Student: The target is a ParB/Sulfiredoxin domain-containing protein from Cyanobacteriota.

Target sequence: MDIETVPVKMSDIRIPKRSELNELKIRALENSPNSLSSLLHDKKEPIVLYRGTRPYEICNGRHRIYLAAQQGIKVIPAGFN

Starting nanobody: QVQLVESGGALVQPGGSLRLSCAASGFTDDDAMIRWYRQAPGKEREWVAYILFEGDFTSYEDSVKGRFTISRDDARNTVYLQMNSLKPEDTAVYYCAKIEIPESGTAKRSWGQGTQVTVSS

A model of the two together, with the target as the first chain:
Amino acid sequence: MDIETVPVKMSDIRIPKRSELNELKIRALENSPNSLSSLLHDKKEPIVLYRGTRPYEICNGRHRIYLAAQQGIKVIPAGFN
Amino acid sequence: QVQLVESGGALVQPGGSLRLSCAASGFTDDDAMIRWYRQAPGKEREWVAYILFEGDFTSYEDSVKGRFTISRDDARNTVYLQMNSLKPEDTAVYYCAKIEIPESGTAKRSWGQGTQVTVSS
Repeated sequence: MDIETVPVKMSDIRIPKRSELNELKIRALENSPNSLSSLLHDKKEPIVLYRGTRPYEICNGRHRIYLAAQQGIKVIPAGFN
Repeated sequence: QVQLVESGGALVQPGGSLRLSCAASGFTDDDAMIRWYRQAPGKEREWVAYILFEGDFTSYEDSVKGRFTISRDDARNTVYLQMNSLKPEDTAVYYCAKIEIPESGTAKRSWGQGTQVTVSS
């Protein structure tokens, strides 16, 4: 069942440091035939954040969010857990 | 009270085209996304397409991809849904919703009253 996403500012999300991440997953995303923007909007693999006060902690999509921050993306679609 | 006004719905033949408009009044600075939904008789309301204003990114439900195009006119705070190659399965009331950036994980949605699209011979 797809989670309905809403627009969320990147500045409202706690962005993980590279040291918190899996290098193989980063490389896989960098080599993806799909653009990062397309992957951020993937209905089957949505970004999911934990509810709470800002900055939000990431439930799913840490590697995509890291790369989005590196590319200067300012708003993404995300669901809340 | 935020008001959204959909227009452009009509009766059309299969294969025809329509352009729906979603005009808003009372926009706030937190507006970031307009999403079109549709509701066929006896069915739940389902999303159809959205435009994320940052970057003008558009996304579509699989059943309409390639046939529908969402766009916006920044100067008029209006979003359009161009619907081509219409099928009887597209018959529904079409709604636009304004989706605000969430507060503490909760996003407000503001709905219009809908516009009827009927695709029939």

Tutor: All structures and binding effects here are computed, not measured.

Student: The first variant makes M33->L in the binder's CDR1 and P102->M in CDR3. M33 rests on the target's V6 and P7, and P102 on its V6, V8 and F80. What happens?

Tutor: It is predicted to bind much more weakly, with no reliable pose. This hydrophobic patch may need the original shapes, but either edit could be responsible.

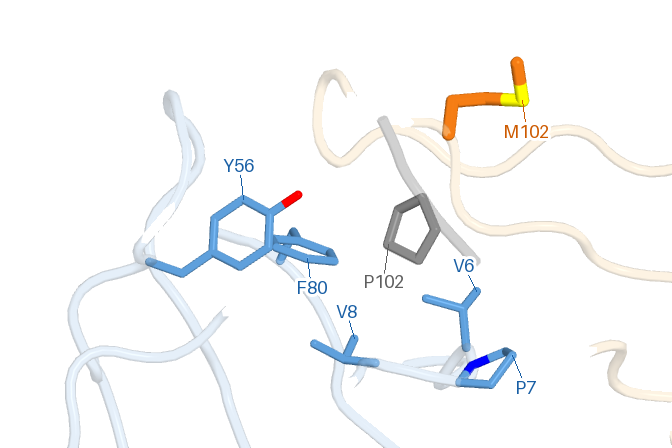
P102->M overlaid on the earlier pose near target V6, V8 and F80, with the old side chain gray, the new orange and target residues blue. Each close-up shows one of several predicted models, with close polar atoms joined by dashes; the text follows the consensus of the predictions, so the two can differ.

Student: What about L52->I, G55->S and S59->G in CDR2? Only L52 has steady contacts, with target P7, H41 and V75.

Tutor: Together they are predicted to be helpful, making this the current lead. I52 meets target V75 and P77, and the binder's P102 gains a backbone hydrogen bond to target R54. Isoleucine's branching may suit that nonpolar strand, though its effect isn't isolated.

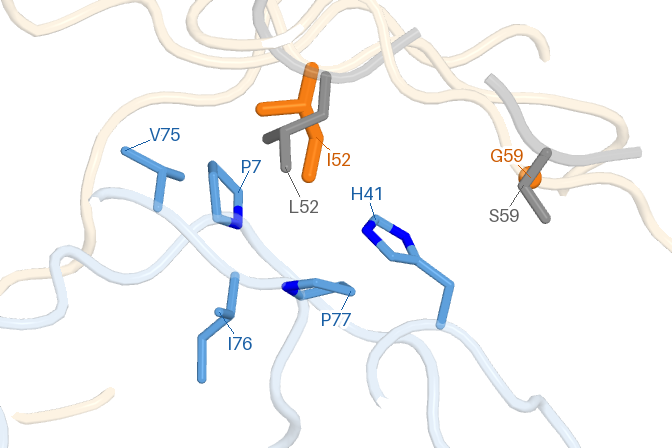
L52->I and S59->G beside target P7, H41, V75 and P77.

Student: And Y50->F with I52->V? In CDR2, Y50 hydrogen-bonds to target H41 and touches P77, while I52 covers V75 and P77.

Tutor: Expect a much weaker binder. No convincing pose emerges; losing both a bonding hydroxyl and some nonpolar bulk plausibly loosens CDR2.

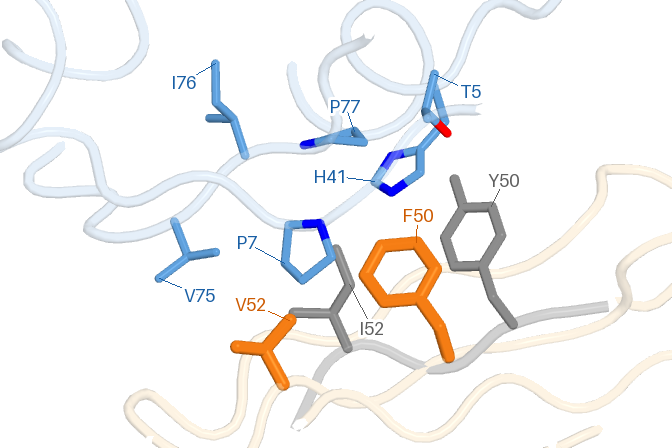
I52->V and Y50->F near target H41, V75 and P77.

Student: Next come I52->W, E100->I and A107->I. I52 lies against target V75 and P77; in CDR3, E100 grazes target P7 and A107 touches V6.

Tutor: The combination is predicted to be very harmful, and the binder cannot be placed confidently. Tryptophan may be too large here, though the CDR3 edits could also matter.

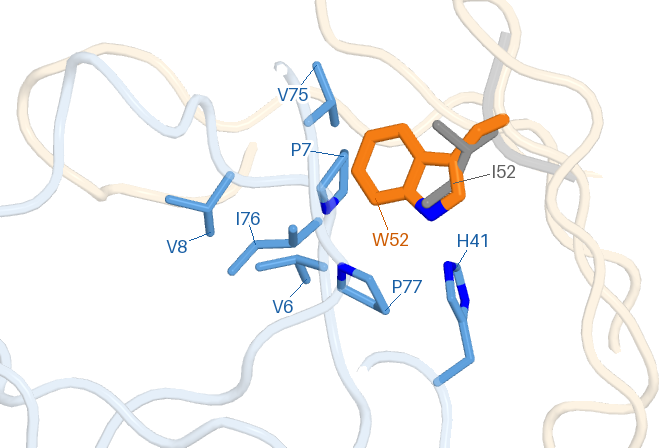
I52->W overlaid on the earlier pose near target P7, H41, V75 and P77.

Student: How about D31->A in CDR1, with E103->D and S104->D in CDR3? D31 has no steady contact, E103 forms a salt bridge with target R54, and S104's backbone bonds to target Y56.

Tutor: This variant is predicted to bind more tightly and becomes the current lead. D103 keeps the bridge. D104 keeps the Y56 bond and adds hydrogen bonds to target R51 and the G52 backbone, although P102 loses its bond to R54. Better anchoring on this basic loop may explain the combined gain.

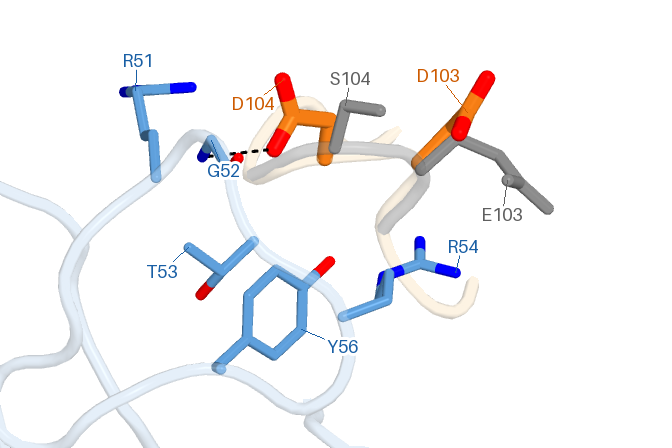
S104->D and E103->D beside target R51, G52, R54 and Y56.

Student: What of I52->V, E100->Y and R109->K? I52 now contacts target V75, I76 and P77, E100 brushes P7, and CDR3's R109 pairs with target E4.

Tutor: Predicted binding is far weaker, with no dependable pose. Lysine keeps the charge but may not reproduce arginine's geometry, and valine may underfill its site.

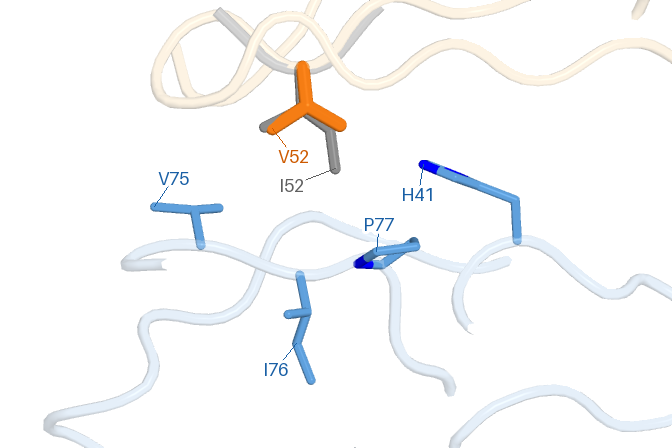
I52->V overlaid on the earlier pose near target V75, I76 and P77.

Student: Then A32->Y in CDR1 and F57->L in CDR2? A32 sits on target P7, and F57 against target S37, H41 and I73.

Tutor: This is expected to be a stronger binder, and it becomes the current lead. Y32 only skims P7, while L57 meets target S37, L40 and I76. The binder's W47 now touches H41, and its S55 hydrogen-bonds to the V75 backbone. The smaller leucine may let CDR2 settle closer, though Y32 could contribute.

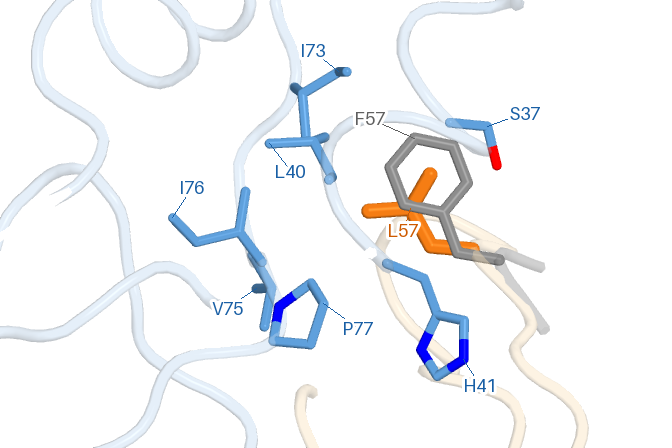
F57->L among target S37, L40, H41, I73 and I76.

Student: What about L57->F, T58->Q and I101->E? L57 contacts target S37, L40 and I76, its neighbor T58 grazes S37 and H41, and CDR3's I101 lies on target P7 and K9.

Tutor: These are predicted to be very harmful. F57 trades I76 for I73, and Q58 only brushes H41. E101 gains a salt bridge to target R54 but approaches the like-charged D12, while the binder's P102 loses V8 and its D104 loses G52. Repulsion and a displaced CDR3 may outweigh the new bridge.

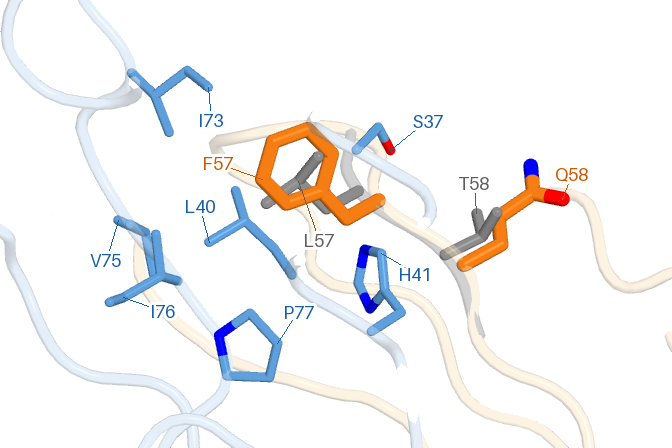
L57->F and T58->Q near target S37, L40, H41 and I73.

Student: And I52->V, G59->P and D103->E? I52 spans target V75 to P77, G59 grazes H41, and D103 now only brushes R54 and Y56.

Tutor: The variant is predicted to bind much more weakly. P59 rests on H41 and E103 changes little, but V52 keeps only V75, and the binder's E54, S55 and L57 all lose contacts. A shorter side chain or rigid proline may unseat CDR2. Every valine variant at 52 so far fares badly, though always alongside other edits.

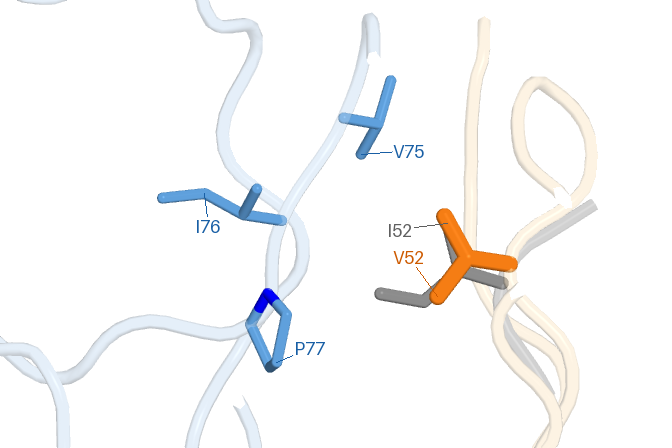
I52->V beside target V75, I76 and P77.

Student: Consider S55->M, I101->E and D104->Y. S55 bonds to target V75, I101 touches P7 and K9, and D104 bonds to R51, G52 and Y56.

Tutor: A far weaker binder is expected. M55 has no steady contact, Y104 merely grazes R51, and E101 again pairs with target R54. That bridge probably cannot replace the lost hydrogen bonds and packing.

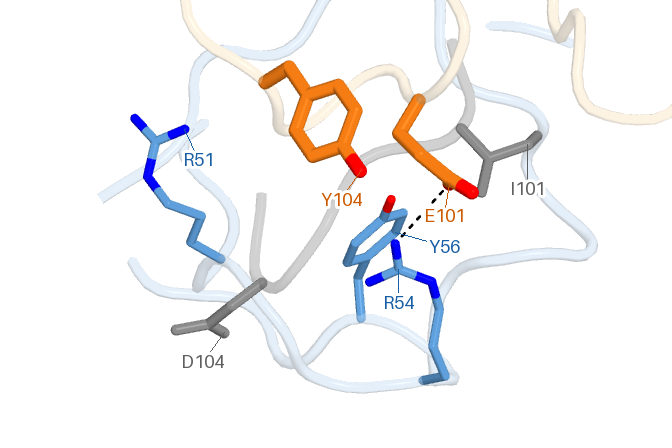
I101->E and D104->Y near target R51, R54 and Y56, with the old binder overlaid on the new pose.

Student: What do I99->L and D104->G do? In CDR3, I99 covers target V6 and P7, and D104 holds R51, G52 and Y56.

Tutor: They are predicted to weaken binding greatly. L99 keeps the same partners, but G104 bonds only to Y56, and the binder's Y50 loses its hydrogen bond to target H41. Glycine may leave the loop too flexible and poorly anchored, though leucine isn't cleared.

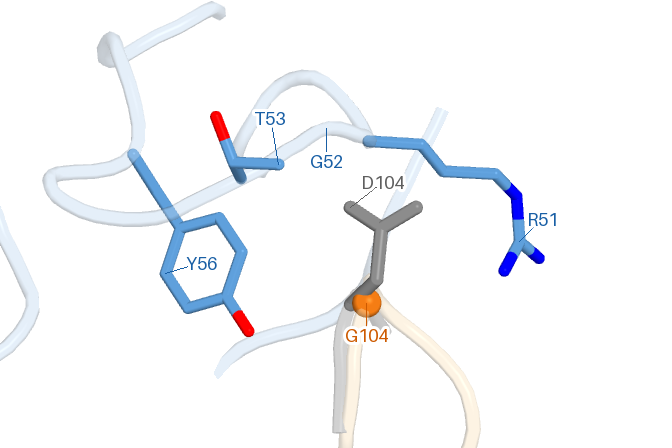
D104->G beside target R51, G52 and Y56.

Student: How about E54->A, I101->L and A107->V? CDR2's E54 lies along target K74 and V75, I101 on P7 and K9, and A107 on V6.

Tutor: This set is predicted to be very harmful. A54 loses K74, while V107 keeps V6. L101 shifts to target V8 and F80, and the binder's P102 loses V6, V8 and F80. Leucine seems to displace the proline, suggesting that even a conservative edit can rearrange a loop.

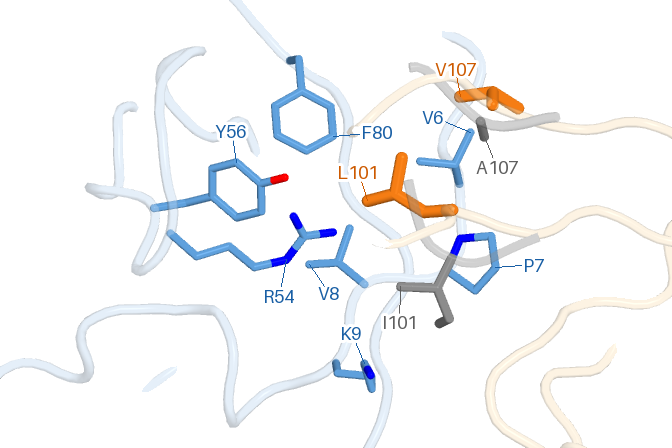
I101->L and A107->V near target V6, P7, V8, K9 and F80.

Student: And G59->N, E100->Y and A107->V? G59 and E100 lightly touch target H41 and P7 respectively, and A107 sits on V6.

Tutor: Much weaker binding is predicted. N59 adds a hydrogen bond to the H41 backbone, and the other two keep their contacts. Elsewhere, the binder's W47, L57 and D104 lose target H41, I76 and R51 respectively. The contacts at the edited positions don't explain the drop.

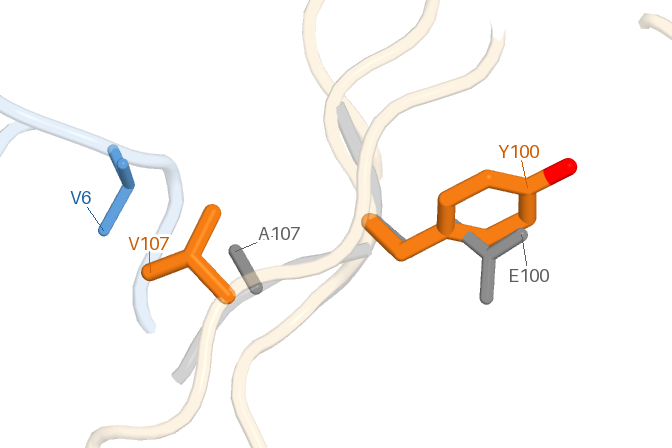
A107->V and E100->Y with target V6.

Student: Next are E54->Y, G105->L and R109->H. E54 touches target K74 and V75, G105's backbone bonds to R51 and Y56, and R109 bridges to E4.

Tutor: This is expected to be a much weaker binder, and its pose is uncertain. Leucine may not fit where glycine brings CDR3 close to the target, and mostly neutral histidine is a poor partner for E4.

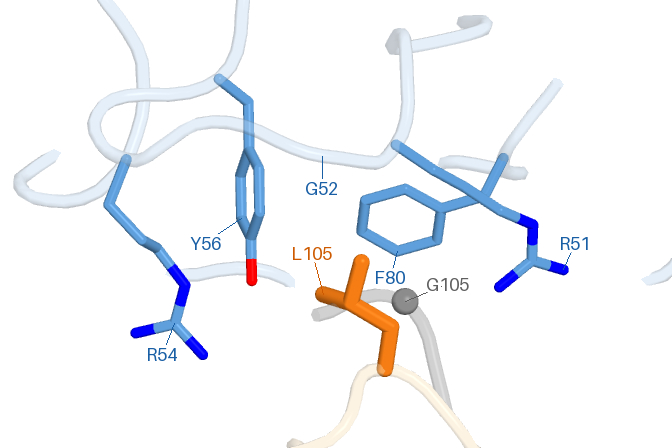
G105->L near target R51, G52, Y56 and F80.

Student: What about M33->L, G105->D and A107->F? M33 contacts target V6 and P7, G105 bonds to R51 and Y56, and A107 also touches V6.

Tutor: The prediction is that they are very harmful. No trustworthy pose results; added bulk at two small positions may crowd the interface, or methionine may be missed.

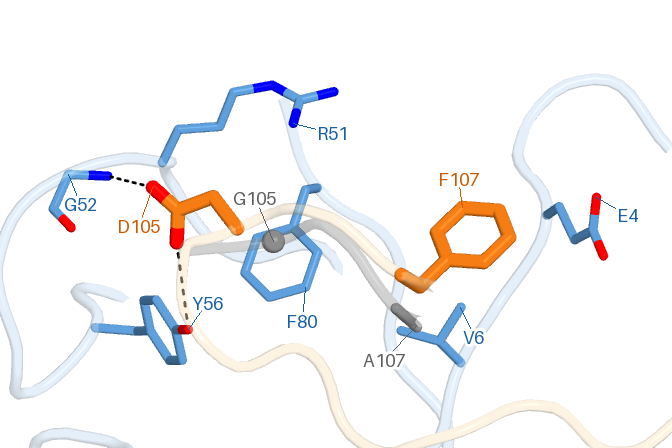
G105->D and A107->F near target E4, V6, R51 and Y56.

Student: And I101->L, D103->R and G105->P? I101 rests on target P7 and K9, D103 brushes R54 and Y56, and G105 bonds to R51 and Y56.

Tutor: It is predicted to bind far more weakly, without a credible pose. Proline cannot donate a backbone hydrogen bond, and arginine brings positive charge toward a basic loop, so either might disrupt CDR3, as might the leucine.

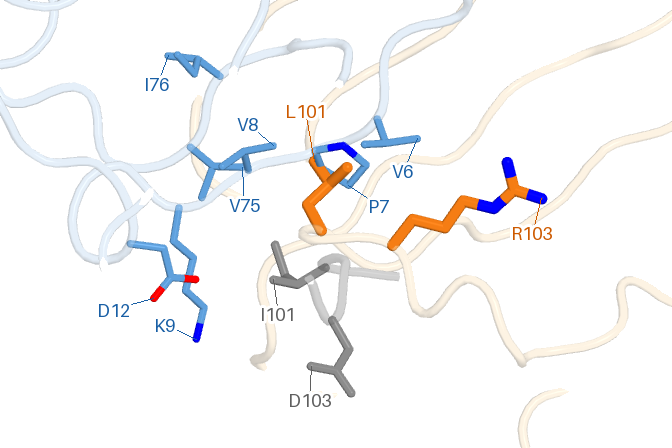
I101->L and D103->R overlaid on the earlier pose near target P7, V8 and K9.

Student: Which design comes out best?

Tutor: The current lead, carrying D31->A, A32->Y, L52->I, G55->S, F57->L, S59->G, E103->D and S104->D. It is predicted to bind much more tightly than the start, with a confidently modelled interface.

Final sequence: QVQLVESGGALVQPGGSLRLSCAASGFTDDAYMIRWYRQAPGKEREWVAYIIFESDLTGYEDSVKGRFTISRDDARNTVYLQMNSLKPEDTAVYYCAKIEIPDDGTAKRSWGQGTQVTVSS

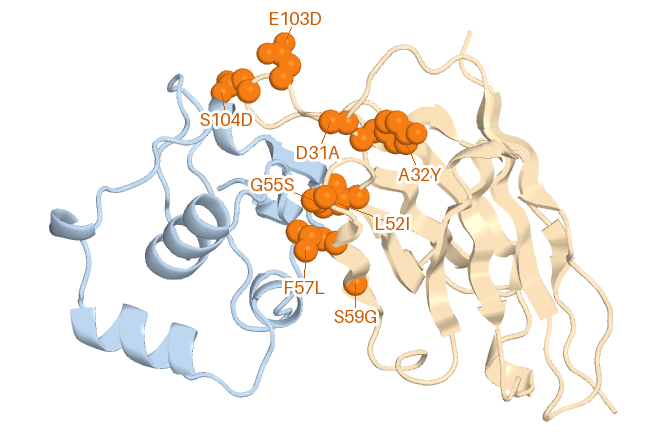
The final complex, with the target pale blue, the binder pale orange and side chains that differ from the start as orange spheres.

Student: So what does this target want from a binder?

Tutor: The predictions favor closely fitting nonpolar side chains, the binder's M33, I99, I101, P102 and A107, over target V6, P7, V8 and F80. They favor binder R35, Y37 and R109 around target E4, and binder E61 opposite target K43. In CDR2, they favor Y50 bonding to target H41, aliphatic I52 and L57 around target I76, and a small polar S55 reaching the V75 backbone. The target's basic loop, R51 to Y56, suits aspartate at binder position 104 and glycine at 105.

They argue against resizing I52, replacing I101 or R109, enlarging G105 or A107, and trading established contacts for one new salt bridge. Since every variant combines edits, these preferences at individual positions remain inferences.